# Antibody Fv mutations against a YraN family protein

The target was a YraN family protein from a Cloacimonadota bacterium, possibly just one domain of it. Its site spanned a helix carrying glutamates and arginine, neighbouring loops, and a strand rich in aromatic residues. All structures and binding effects were computed, not measured.

Target sequence: MINTVAKGTRKEKACADELEERGYITRKSIRVKYQKVDFFGFDVMALAKDGSHMLFVQVKSNRCDMKTRDAIKKLKLPPSIKKEIWIWKDRKYFIKEYYS

Starting Fv: VH: EVQLQESGPSLVKPSQTLSLTCSVTGDSVSDNEWSWIRKFPGNKLEYMGYIMAFGSALYHPSLKSRISITRDTSKNQYYLQLNSVTTEDTATYYCASINQNVWGAGTTVTVSS VL: DIVLTQSPATLSVTPGDSVSLSCRASQSINNNLHWYQQKSHESPRLLIKYAKKLASGIPSRFSGSGSGTDFTLSINSVETEDFGMYFCQQDYLRSWTFGGGTKLEIK

The two are predicted to dock like this:
Amino acid sequence: MINTVAKGTRKEKACADELEERGYITRKSIRVKYQKVDFFGFDVMALAKDGSHMLFVQVKSNRCDMKTRDAIKKLKLPPSIKKEIWIWKDRKYFIKEYYS
Amino acid sequence: EVQLQESGPSLVKPSQTLSLTCSVTGDSVSDNEWSWIRKFPGNKLEYMGYIMAFGSALYHPSLKSRISITRDTSKNQYYLQLNSVTTEDTATYYCASINQNVWGAGTTVTVSS
Amino acid sequence: DIVLTQSPATLSVTPGDSVSLSCRASQSINNNLHWYQQKSHESPRLLIKYAKKLASGIPSRFSGSGSGTDFTLSINSVETEDFGMYFCQQDYLRSWTFGGGTKLEIK
């Protein structure tokens, strides 16, 4: 029922921190009483400082199922918004998948 | 401890297909992303592409028409296939896991008649 | 394609010197610039990621700076084990390219 908020927060923070190391401005999804408020199913948004593009990132722990991949693949976003899935391995690194 | 080891032919004739294997120990090939990089004579490096944990691959655009990266989870291996090689494909080929900062020792392939 | 131009091609120094190696990108790559060392008969070794972040196990005499198009790897007080090839590499927006390299050699 309630997912592990501390772990989910840590992986999303790690994603945002890495994107900020790359030079992005980031925003993470939040939880509001029993619900996660996200960005069209994405956990982290990254805005390029020159305004040229954004990254929308779905963050998963250890693996990602095909249902999630299919949903992200089918979602139509403007070309300036790049869709990604980042898989957080418990050994402190991300596997990254690119969908636009 | 994750270890990567390249294997395959050291000599390939022009127009043939270069096929290399990377054997992975200490991690499951299905649980990570895996790359191929090559170094030409004259010390130029080229990132060729990688295979994602899902099994889909991304390639350098200059190679996209003739490269394939695949894997076999039962053998815990991933593969490079490069079609229609020329002498300009002579290089040392490395398998690597970039996010783990682990590289194989490299294997030298010469493309010659 | 994003071209990375490294200079100088060769840098001859005496152990103890401090040096800077340059990498210039043909367009802005934000901080998506990484530095590798490669010695003879070895695989590449990651030194710096995202322009400035020292990789695990790398001596603090190595540092990186820059963003956008102009990047520098600095080695404070070069040691004999530091001689070899140095490559910059970028991975901006699913584009992967390496620079041509700088050879750091003993004078």
């Amino acid at each position: 029922m309630i997912n592990t908020v501390a772990k989910g927060t840590r992986k999303e923070k790690a994603c945002a921190d890495e994107l900020e190391e790359r030079g992005y401005i980031t925003r993470k999804s939040i939880r509001v009483k029993y619900q996660k408020v996200d960005f069209f199913g994405f956990d982290v948004m990254a805005l390029a400082k020159d305004g040229s593009h954004m990254l929308f990132v779905q963050v998963k722990s250890n693996r990602c199922d095909m249902k999630t991949r299919d949903a992200i693949k089918k979602l139509k976003l403007p070309p300036s918004i790049k869709k990604e899935i980042w898989i957080w391995k418990d050994r402190k690194y991300f596997i990254k998948e690119y969908y636009s | 401890e994750v270890q990567l080891q390249e294997s395959g032919p050291s000599l390939v004739k022009p127009s043939q297909t270069l096929s290399l294997t990377c054997s992975v120990t200490g991690d499951s090939v299905s649980d990570n992303e895996w790359s191929w990089i090559r170094k030409f004579p004259g010390n130029k490096l080229e990132y060729m592409g990688y295979i994602m944990a899902f099994g889909s691959a991304l390639y350098h655009p200059s190679l996209k028409s003739r490269i394939s990266i695949t894997r076999d989870t039962s053998k815990n291996q991933y593969y490079l296939q490069l079609n229609s090689v020329t002498t300009e494909d002579t290089a040392t080929y490395y398998c690597a896991s970039i996010n783990q900062n682990v590289w194989g020792a490299g294997t030298t392939v010469t493309v010659s008649s | 394609d994003i071209v990375l131009t490294q200079s100088p091609a060769t840098l001859s120094v005496t152990p103890g010197d401090s040096v800077s190696l340059s990498c210039r990108a043909s367009q802005s790559i934000n901080n998506n610039l990484h530095w590798y060392q490669q010695k003879s008969h070895e695989s590449p070794r990651l030194l710096i990621k995202y322009a400035k972040k020292l990789a695990s196990g790398i001596p603090s005499r190595f540092s990186g700076s820059g963003s956008g198009t102009d990047f520098t790897l600095s080695i404070n007080s070069v040691e004999t084990e530091d001689f070899g090839m140095y490559f910059c590499q970028q991975d901006y927006l699913r584009s992967w390219t390496f620079g041509g390299g700088t050879k750091l050699e003993i004078k």

Numbering is sequential along each chain, and residues without a chain label are the target's. Each variant was built on and compared with the baseline, the best design up to then.

## Heavy-chain aspartate 27 to leucine, light-chain leucine 93 to glycine

Heavy-chain Asp27, in CDR-H1, grazed Tyr93, while light-chain Leu93, in CDR-L3, rested on His53. The modelled interaction became much weaker. No reliable pose emerged, leaving the cause unclear.

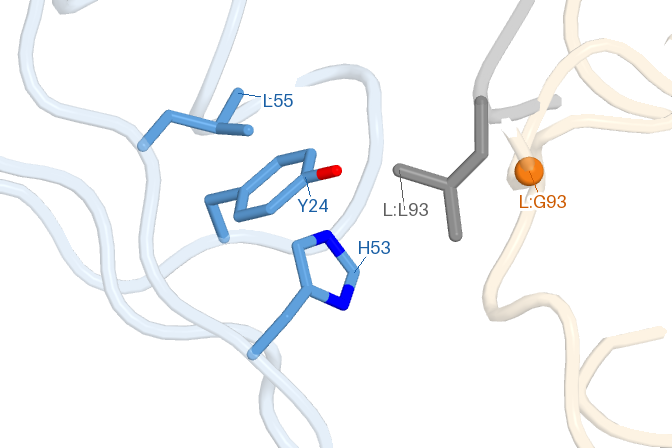
Light-chain leucine 93 to glycine near Tyr24 and His53, with the old side chain gray, the new orange and the target blue. Each close-up shows one of several predicted models, with close polar atoms joined by dashes; the text goes by what most predictions agree on, which may be fewer bonds.

## Light-chain tyrosine 92 to arginine and leucine 93 to phenylalanine

Both original residues lay against His53. Predicted strength was essentially unchanged. The arginine formed a salt bridge with Asp50, but the phenylalanine found no lasting contact, so gains and losses may have cancelled.

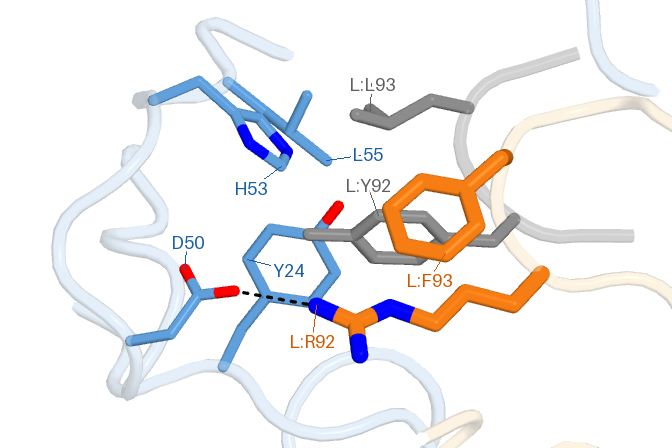
Light-chain tyrosine 92 to arginine and leucine 93 to phenylalanine, near Asp50 and His53.

## Heavy-chain asparagine 99 to glycine, light-chain asparagine 31 to aspartate

Heavy-chain Asn99, in CDR-H3, touched Tyr93 and hydrogen-bonded to the Phe94 backbone. Light-chain Asn31, in CDR-L1, bonded to the backbones of Glu21 and Arg22. Together the mutations greatly weakened the modelled interaction, and no dependable pose remained. Removing a packing side chain or placing negative charge near Glu21 could have been responsible.

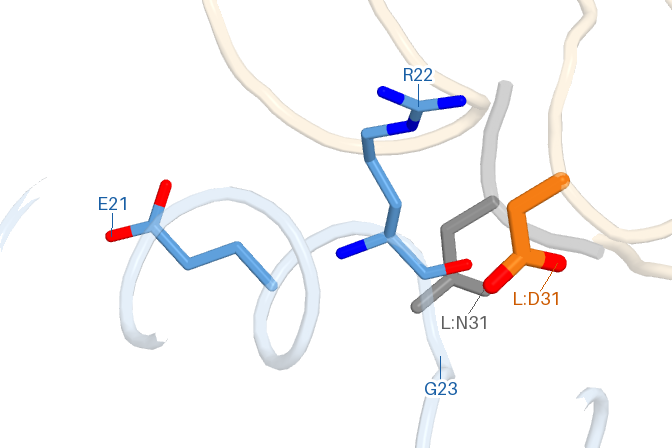
Light-chain asparagine 31 to aspartate, near Glu21 and Arg22.

## Heavy-chain tyrosine 50 to valine, light-chain leucine 93 to glycine

Heavy-chain Tyr50, in CDR-H2, packed against Tyr98, and light-chain Leu93 against His53. The modelled interaction held level. Both replacements made little contact, while light-chain Asn32 and Asp91 gained bonds to Arg22. Tolerance of this glycine cast suspicion on heavy-chain Leu27 in the first variant.

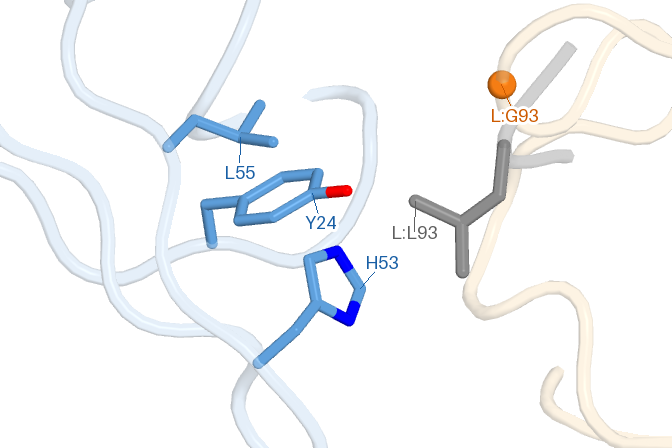
Light-chain leucine 93 to glycine, near His53 and Leu55.

## Heavy-chain asparagine 32 to aspartate and alanine 53 to proline

The CDR-H1 asparagine hydrogen-bonded to Tyr93 and leaned on it and Ile95; the CDR-H2 alanine only brushed Ile95 and Glu97. The modelled interaction grew stronger, and both mutations entered the baseline. Aspartate kept the Tyr93 contacts, while proline packed against Ile95. Its ring may have suited that hydrophobic side chain and stiffened the loop, though neither mutation was tested alone.

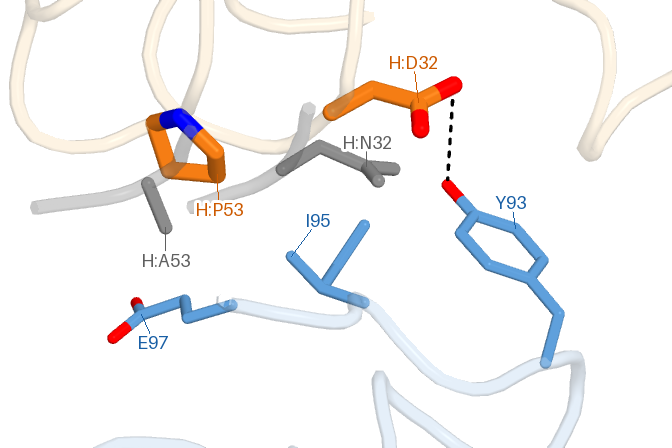
Heavy-chain asparagine 32 to aspartate and alanine 53 to proline, near Tyr93 and Ile95.

## Light-chain tyrosine 50 to phenylalanine and arginine 94 to phenylalanine

The CDR-L2 tyrosine lay along the helix, hydrogen-bonding to Glu18 and Arg22. The CDR-L3 arginine touched Tyr98 and bonded to the Ser100 backbone. This pair weakened the modelled interaction. Light-chain Phe50 retained only Glu21 packing, and light-chain Phe94 settled against Leu19, Arg22, Tyr24, Trp86 and Lys96. That new packing apparently could not replace the lost hydrogen bonds.

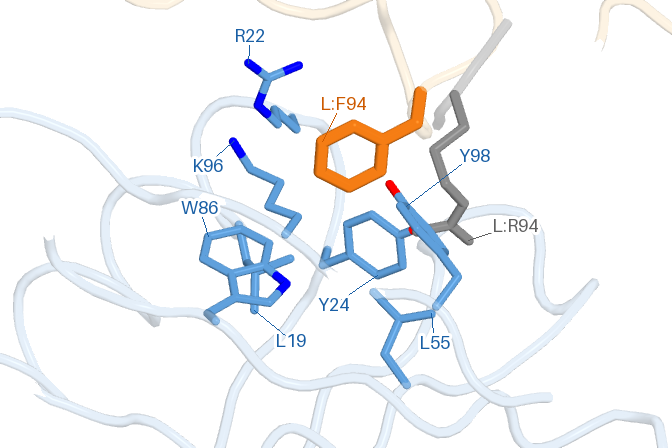
Light-chain arginine 94 to phenylalanine near Tyr24, Trp86 and Tyr98, with the old binder overlaid on the new pose.

## Heavy-chain glutamate 33 to tyrosine, light-chain leucine 93 to glutamine

Heavy-chain Glu33, in CDR-H1, lay on Ile95 and bonded to the Lys96 backbone; light-chain Leu93 touched His53. A far weaker modelled interaction followed, without a credible pose. Since the leucine had tolerated other replacements, the likelier cause was a bulky ring displacing glutamate's bond to the strand.

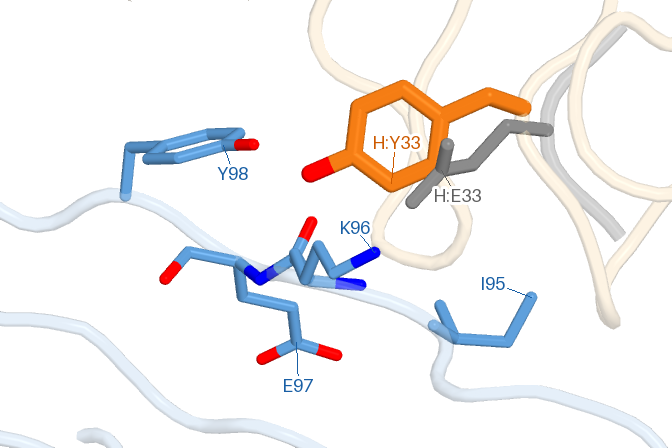
Heavy-chain glutamate 33 to tyrosine near Ile95 and Lys96, with the variant overlaid on the earlier pose.

## Heavy-chain aspartate 27 to tyrosine and asparagine 99 to valine

The aspartate skimmed Tyr93, and the asparagine packed against it. The modelled interaction weakened sharply. Yet the new tyrosine hydrogen-bonded to Tyr93 and the valine still touched it, so the contacts did not explain the drop.

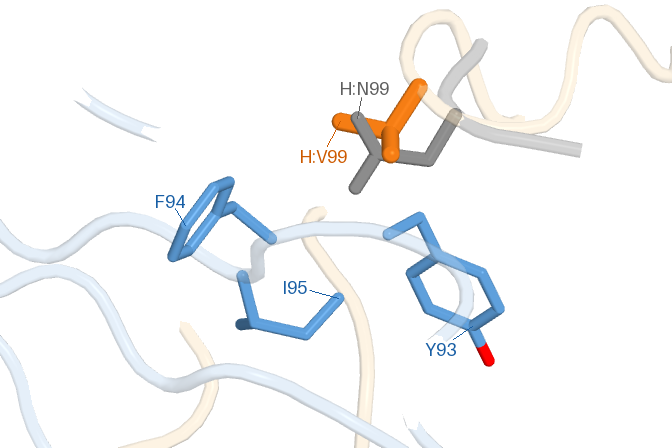
Heavy-chain asparagine 99 to valine, near Tyr93 and Phe94.

## Heavy-chain aspartate 31 to glutamate and aspartate 32 to leucine

In CDR-H1, heavy-chain Asp31 formed a salt bridge with Lys89, and heavy-chain Asp32 bonded to Tyr93. Predicted strength stayed about the same. Glutamate lost the bridge, while leucine nestled against Lys89, Tyr93 and Ile95, perhaps making up for the missing polar bonds.

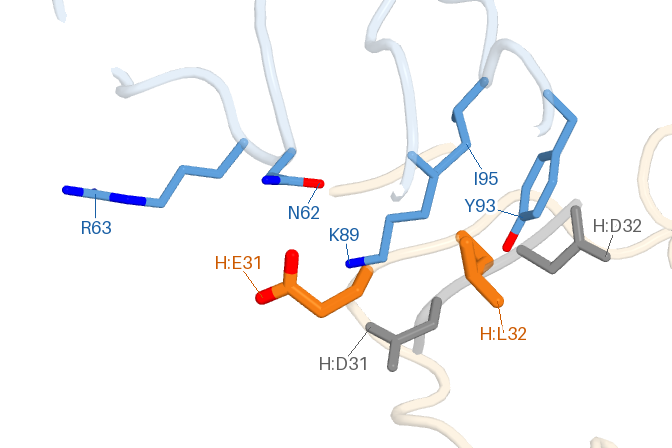
Heavy-chain aspartate 31 to glutamate and aspartate 32 to leucine, near Lys89, Tyr93 and Ile95.

## Heavy-chain asparagine 99 to glutamate, light-chain asparagine 31 to arginine

Heavy-chain Asn99 rested on Tyr93, and light-chain Asn31 held the Glu21 and Arg22 backbones. The variant's modelled interaction was much weaker. Glutamate still touched Tyr93; arginine engaged Glu21 but let go of Arg22. The recurring losses when heavy-chain Asn99 changed made glutamate the likelier cause.

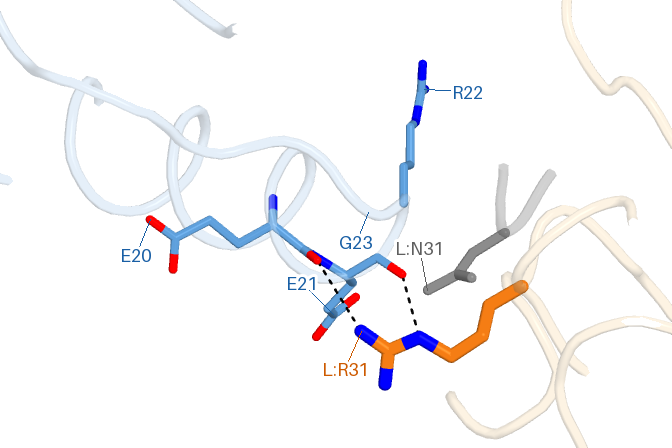
Light-chain asparagine 31 to arginine, near Glu21 and Arg22.

## Heavy-chain aspartate 31 to alanine, light-chain asparagine 31 to lysine

The aspartate paired with Lys89, while the asparagine gripped Glu21 and Arg22. The modelled interaction got weaker. Alanine could not form the salt bridge, and lysine kept only a bond from its backbone to Glu21. The pose shifted and light-chain Tyr50 lost Glu18, suggesting a looser hold on the helix.

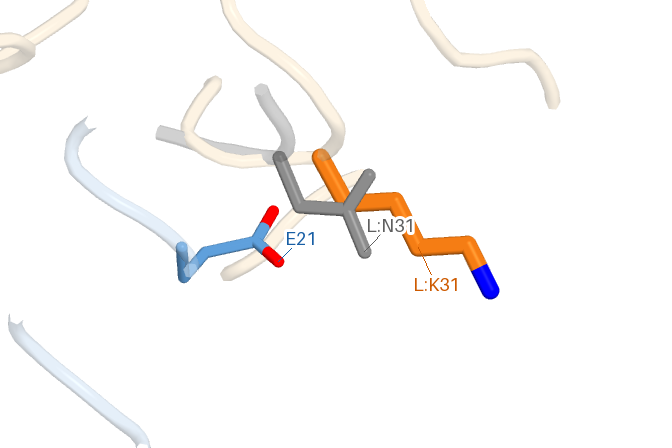
Light-chain asparagine 31 to lysine near Glu21, with the old binder overlaid on the new pose.

## Heavy-chain aspartate 27 to valine, light-chain tyrosine 50 to tryptophan

Heavy-chain Asp27 hardly reached Tyr93, whereas light-chain Tyr50 bonded to Glu18 and Arg22. The result was a weaker modelled interaction. Valine made no stable contact, and tryptophan lay on Glu21 and Arg22 without either hydrogen bond. As with phenylalanine, the missing hydroxyl probably mattered, though valine may have contributed.

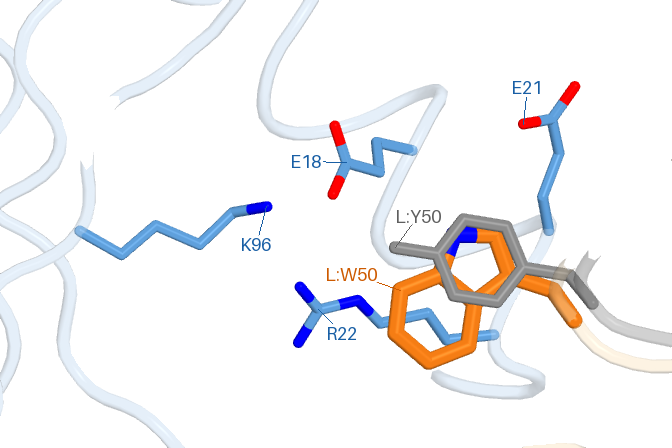
Light-chain tyrosine 50 to tryptophan, near Glu18, Glu21 and Arg22.

## Light-chain asparagine 31 to arginine and lysine 53 to arginine

The asparagine bonded to the Glu21 and Arg22 backbones, and the CDR-L2 lysine formed a salt bridge with Glu21. The modelled interaction strengthened, making this the baseline. Light-chain Arg31 kept hold of Arg22 and reached the Glu20 backbone, despite the like charge of nearby Lys49. Light-chain Arg53 preserved the bridge. Long cationic side chains plausibly suited this acidic stretch, and the result further implicated heavy-chain Glu99 in the earlier loss.

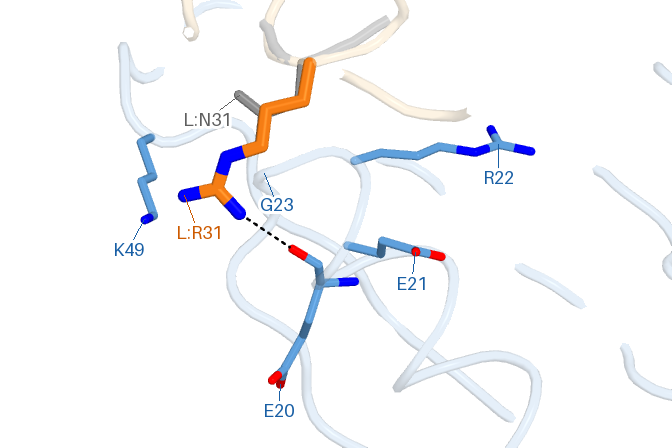
Light-chain asparagine 31 to arginine, near Glu20, Arg22 and Lys49.

## Heavy-chain aspartate 31 to asparagine and aspartate 32 to tyrosine

Heavy-chain Asp31 bonded to Lys89 and Arg91, and heavy-chain Asp32 to Tyr93. The modelled interaction fell off steeply. Asparagine lost both bonds, tyrosine moved onto Lys89 and Ile95, and heavy-chain Glu33 released the Lys96 backbone. Lost charge and added bulk may together have unsettled the loop.

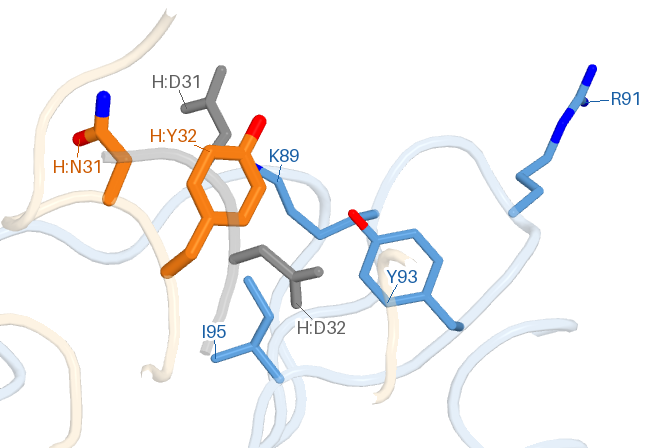
Heavy-chain aspartate 31 to asparagine and aspartate 32 to tyrosine, near Lys89 and Tyr93.

## Heavy-chain asparagine 99 to aspartate, light-chain asparagine 30 to arginine

Heavy-chain Asn99 touched Tyr93. Light-chain Asn30, in CDR-L1, bonded to the Arg22 backbone and lay against Gly23. The modelled interaction was far weaker, with no trustworthy pose. This fitted the apparent sensitivity of heavy-chain position 99, although the arginine could also have been poorly accommodated.

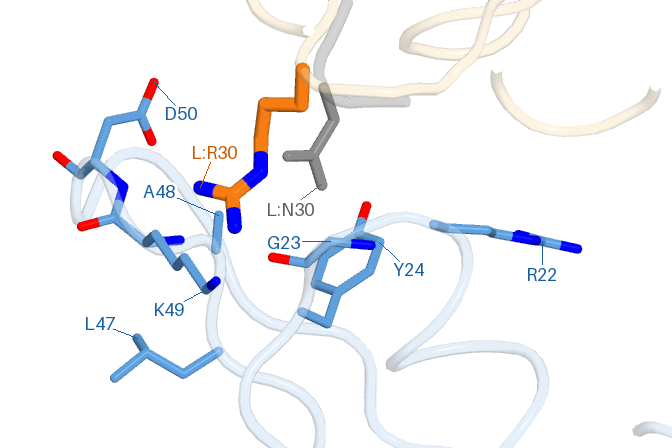
Light-chain asparagine 30 to arginine near Gly23, Lys49 and Asp50, with the variant overlaid on the earlier pose.

## Heavy-chain isoleucine 98 to glutamine, light-chain asparagine 30 to leucine

Heavy-chain Ile98, in CDR-H3, had no persistent target contact; light-chain Asn30 met Arg22 and Gly23. The modelled interaction got stronger, and both mutations were kept. Leucine traded the backbone bond for packing against Gly23, Tyr24, Ala48 and Asp50, while light-chain Ser28 gained a bond to Asp50. Filling this partly hydrophobic patch probably helped, though an indirect effect of the glutamine, which also stayed off the target, remained possible.

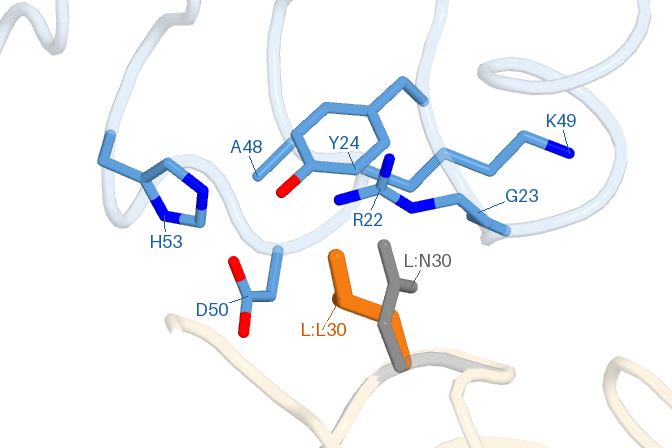
Light-chain asparagine 30 to leucine, near Gly23, Tyr24, Ala48 and Asp50.

## Final design and the target's preferences

That last variant was the best overall, with a confidently predicted interface and a far stronger modelled interaction than the start. It carried heavy-chain Asp32, Pro53 and Gln98, and light-chain Leu30, Arg31 and Arg53.

Final Fv: VH: EVQLQESGPSLVKPSQTLSLTCSVTGDSVSDDEWSWIRKFPGNKLEYMGYIMPFGSALYHPSLKSRISITRDTSKNQYYLQLNSVTTEDTATYYCASQNQNVWGAGTTVTVSS VL: DIVLTQSPATLSVTPGDSVSLSCRASQSILRNLHWYQQKSHESPRLLIKYAKRLASGIPSRFSGSGSGTDFTLSINSVETEDFGMYFCQQDYLRSWTFGGGTKLEIK

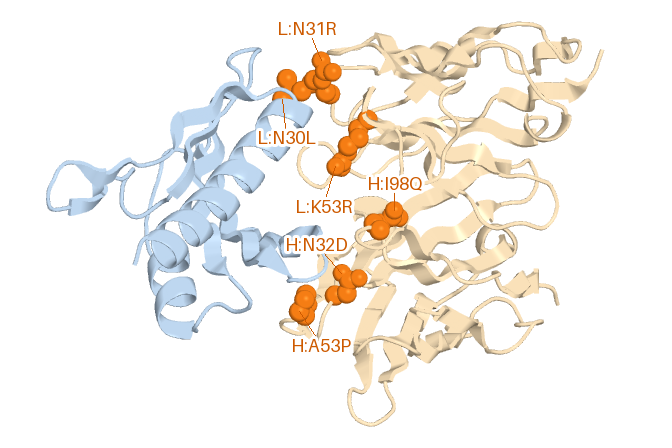
The final complex, with the target pale blue, the binder pale orange and mutated side chains as orange spheres.

Because mutations came in pairs, individual preferences were inferred. Along the helix, the predictions favored light-chain tyrosine at 50, bonding to Glu18, and arginines at 31 and 53 beside Glu21. Light-chain leucine at 30 suited the Tyr24 and Ala48 patch, and arginine at 94 reached Tyr98 and Ser100.

On the strand, they favored compact heavy-chain residues: Asp32 and Asn99 against Tyr93, Pro53 against Ile95, and Glu33 bonding to the Lys96 backbone. Light-chain positions 92 and 93 and heavy-chain position 50 appeared more forgiving.

The predictions argued against replacing heavy-chain Asn99 or Asp27, neutralizing heavy-chain Asp31, putting tyrosine at heavy-chain 32 or 33, and giving up the hydroxyl of light-chain Tyr50.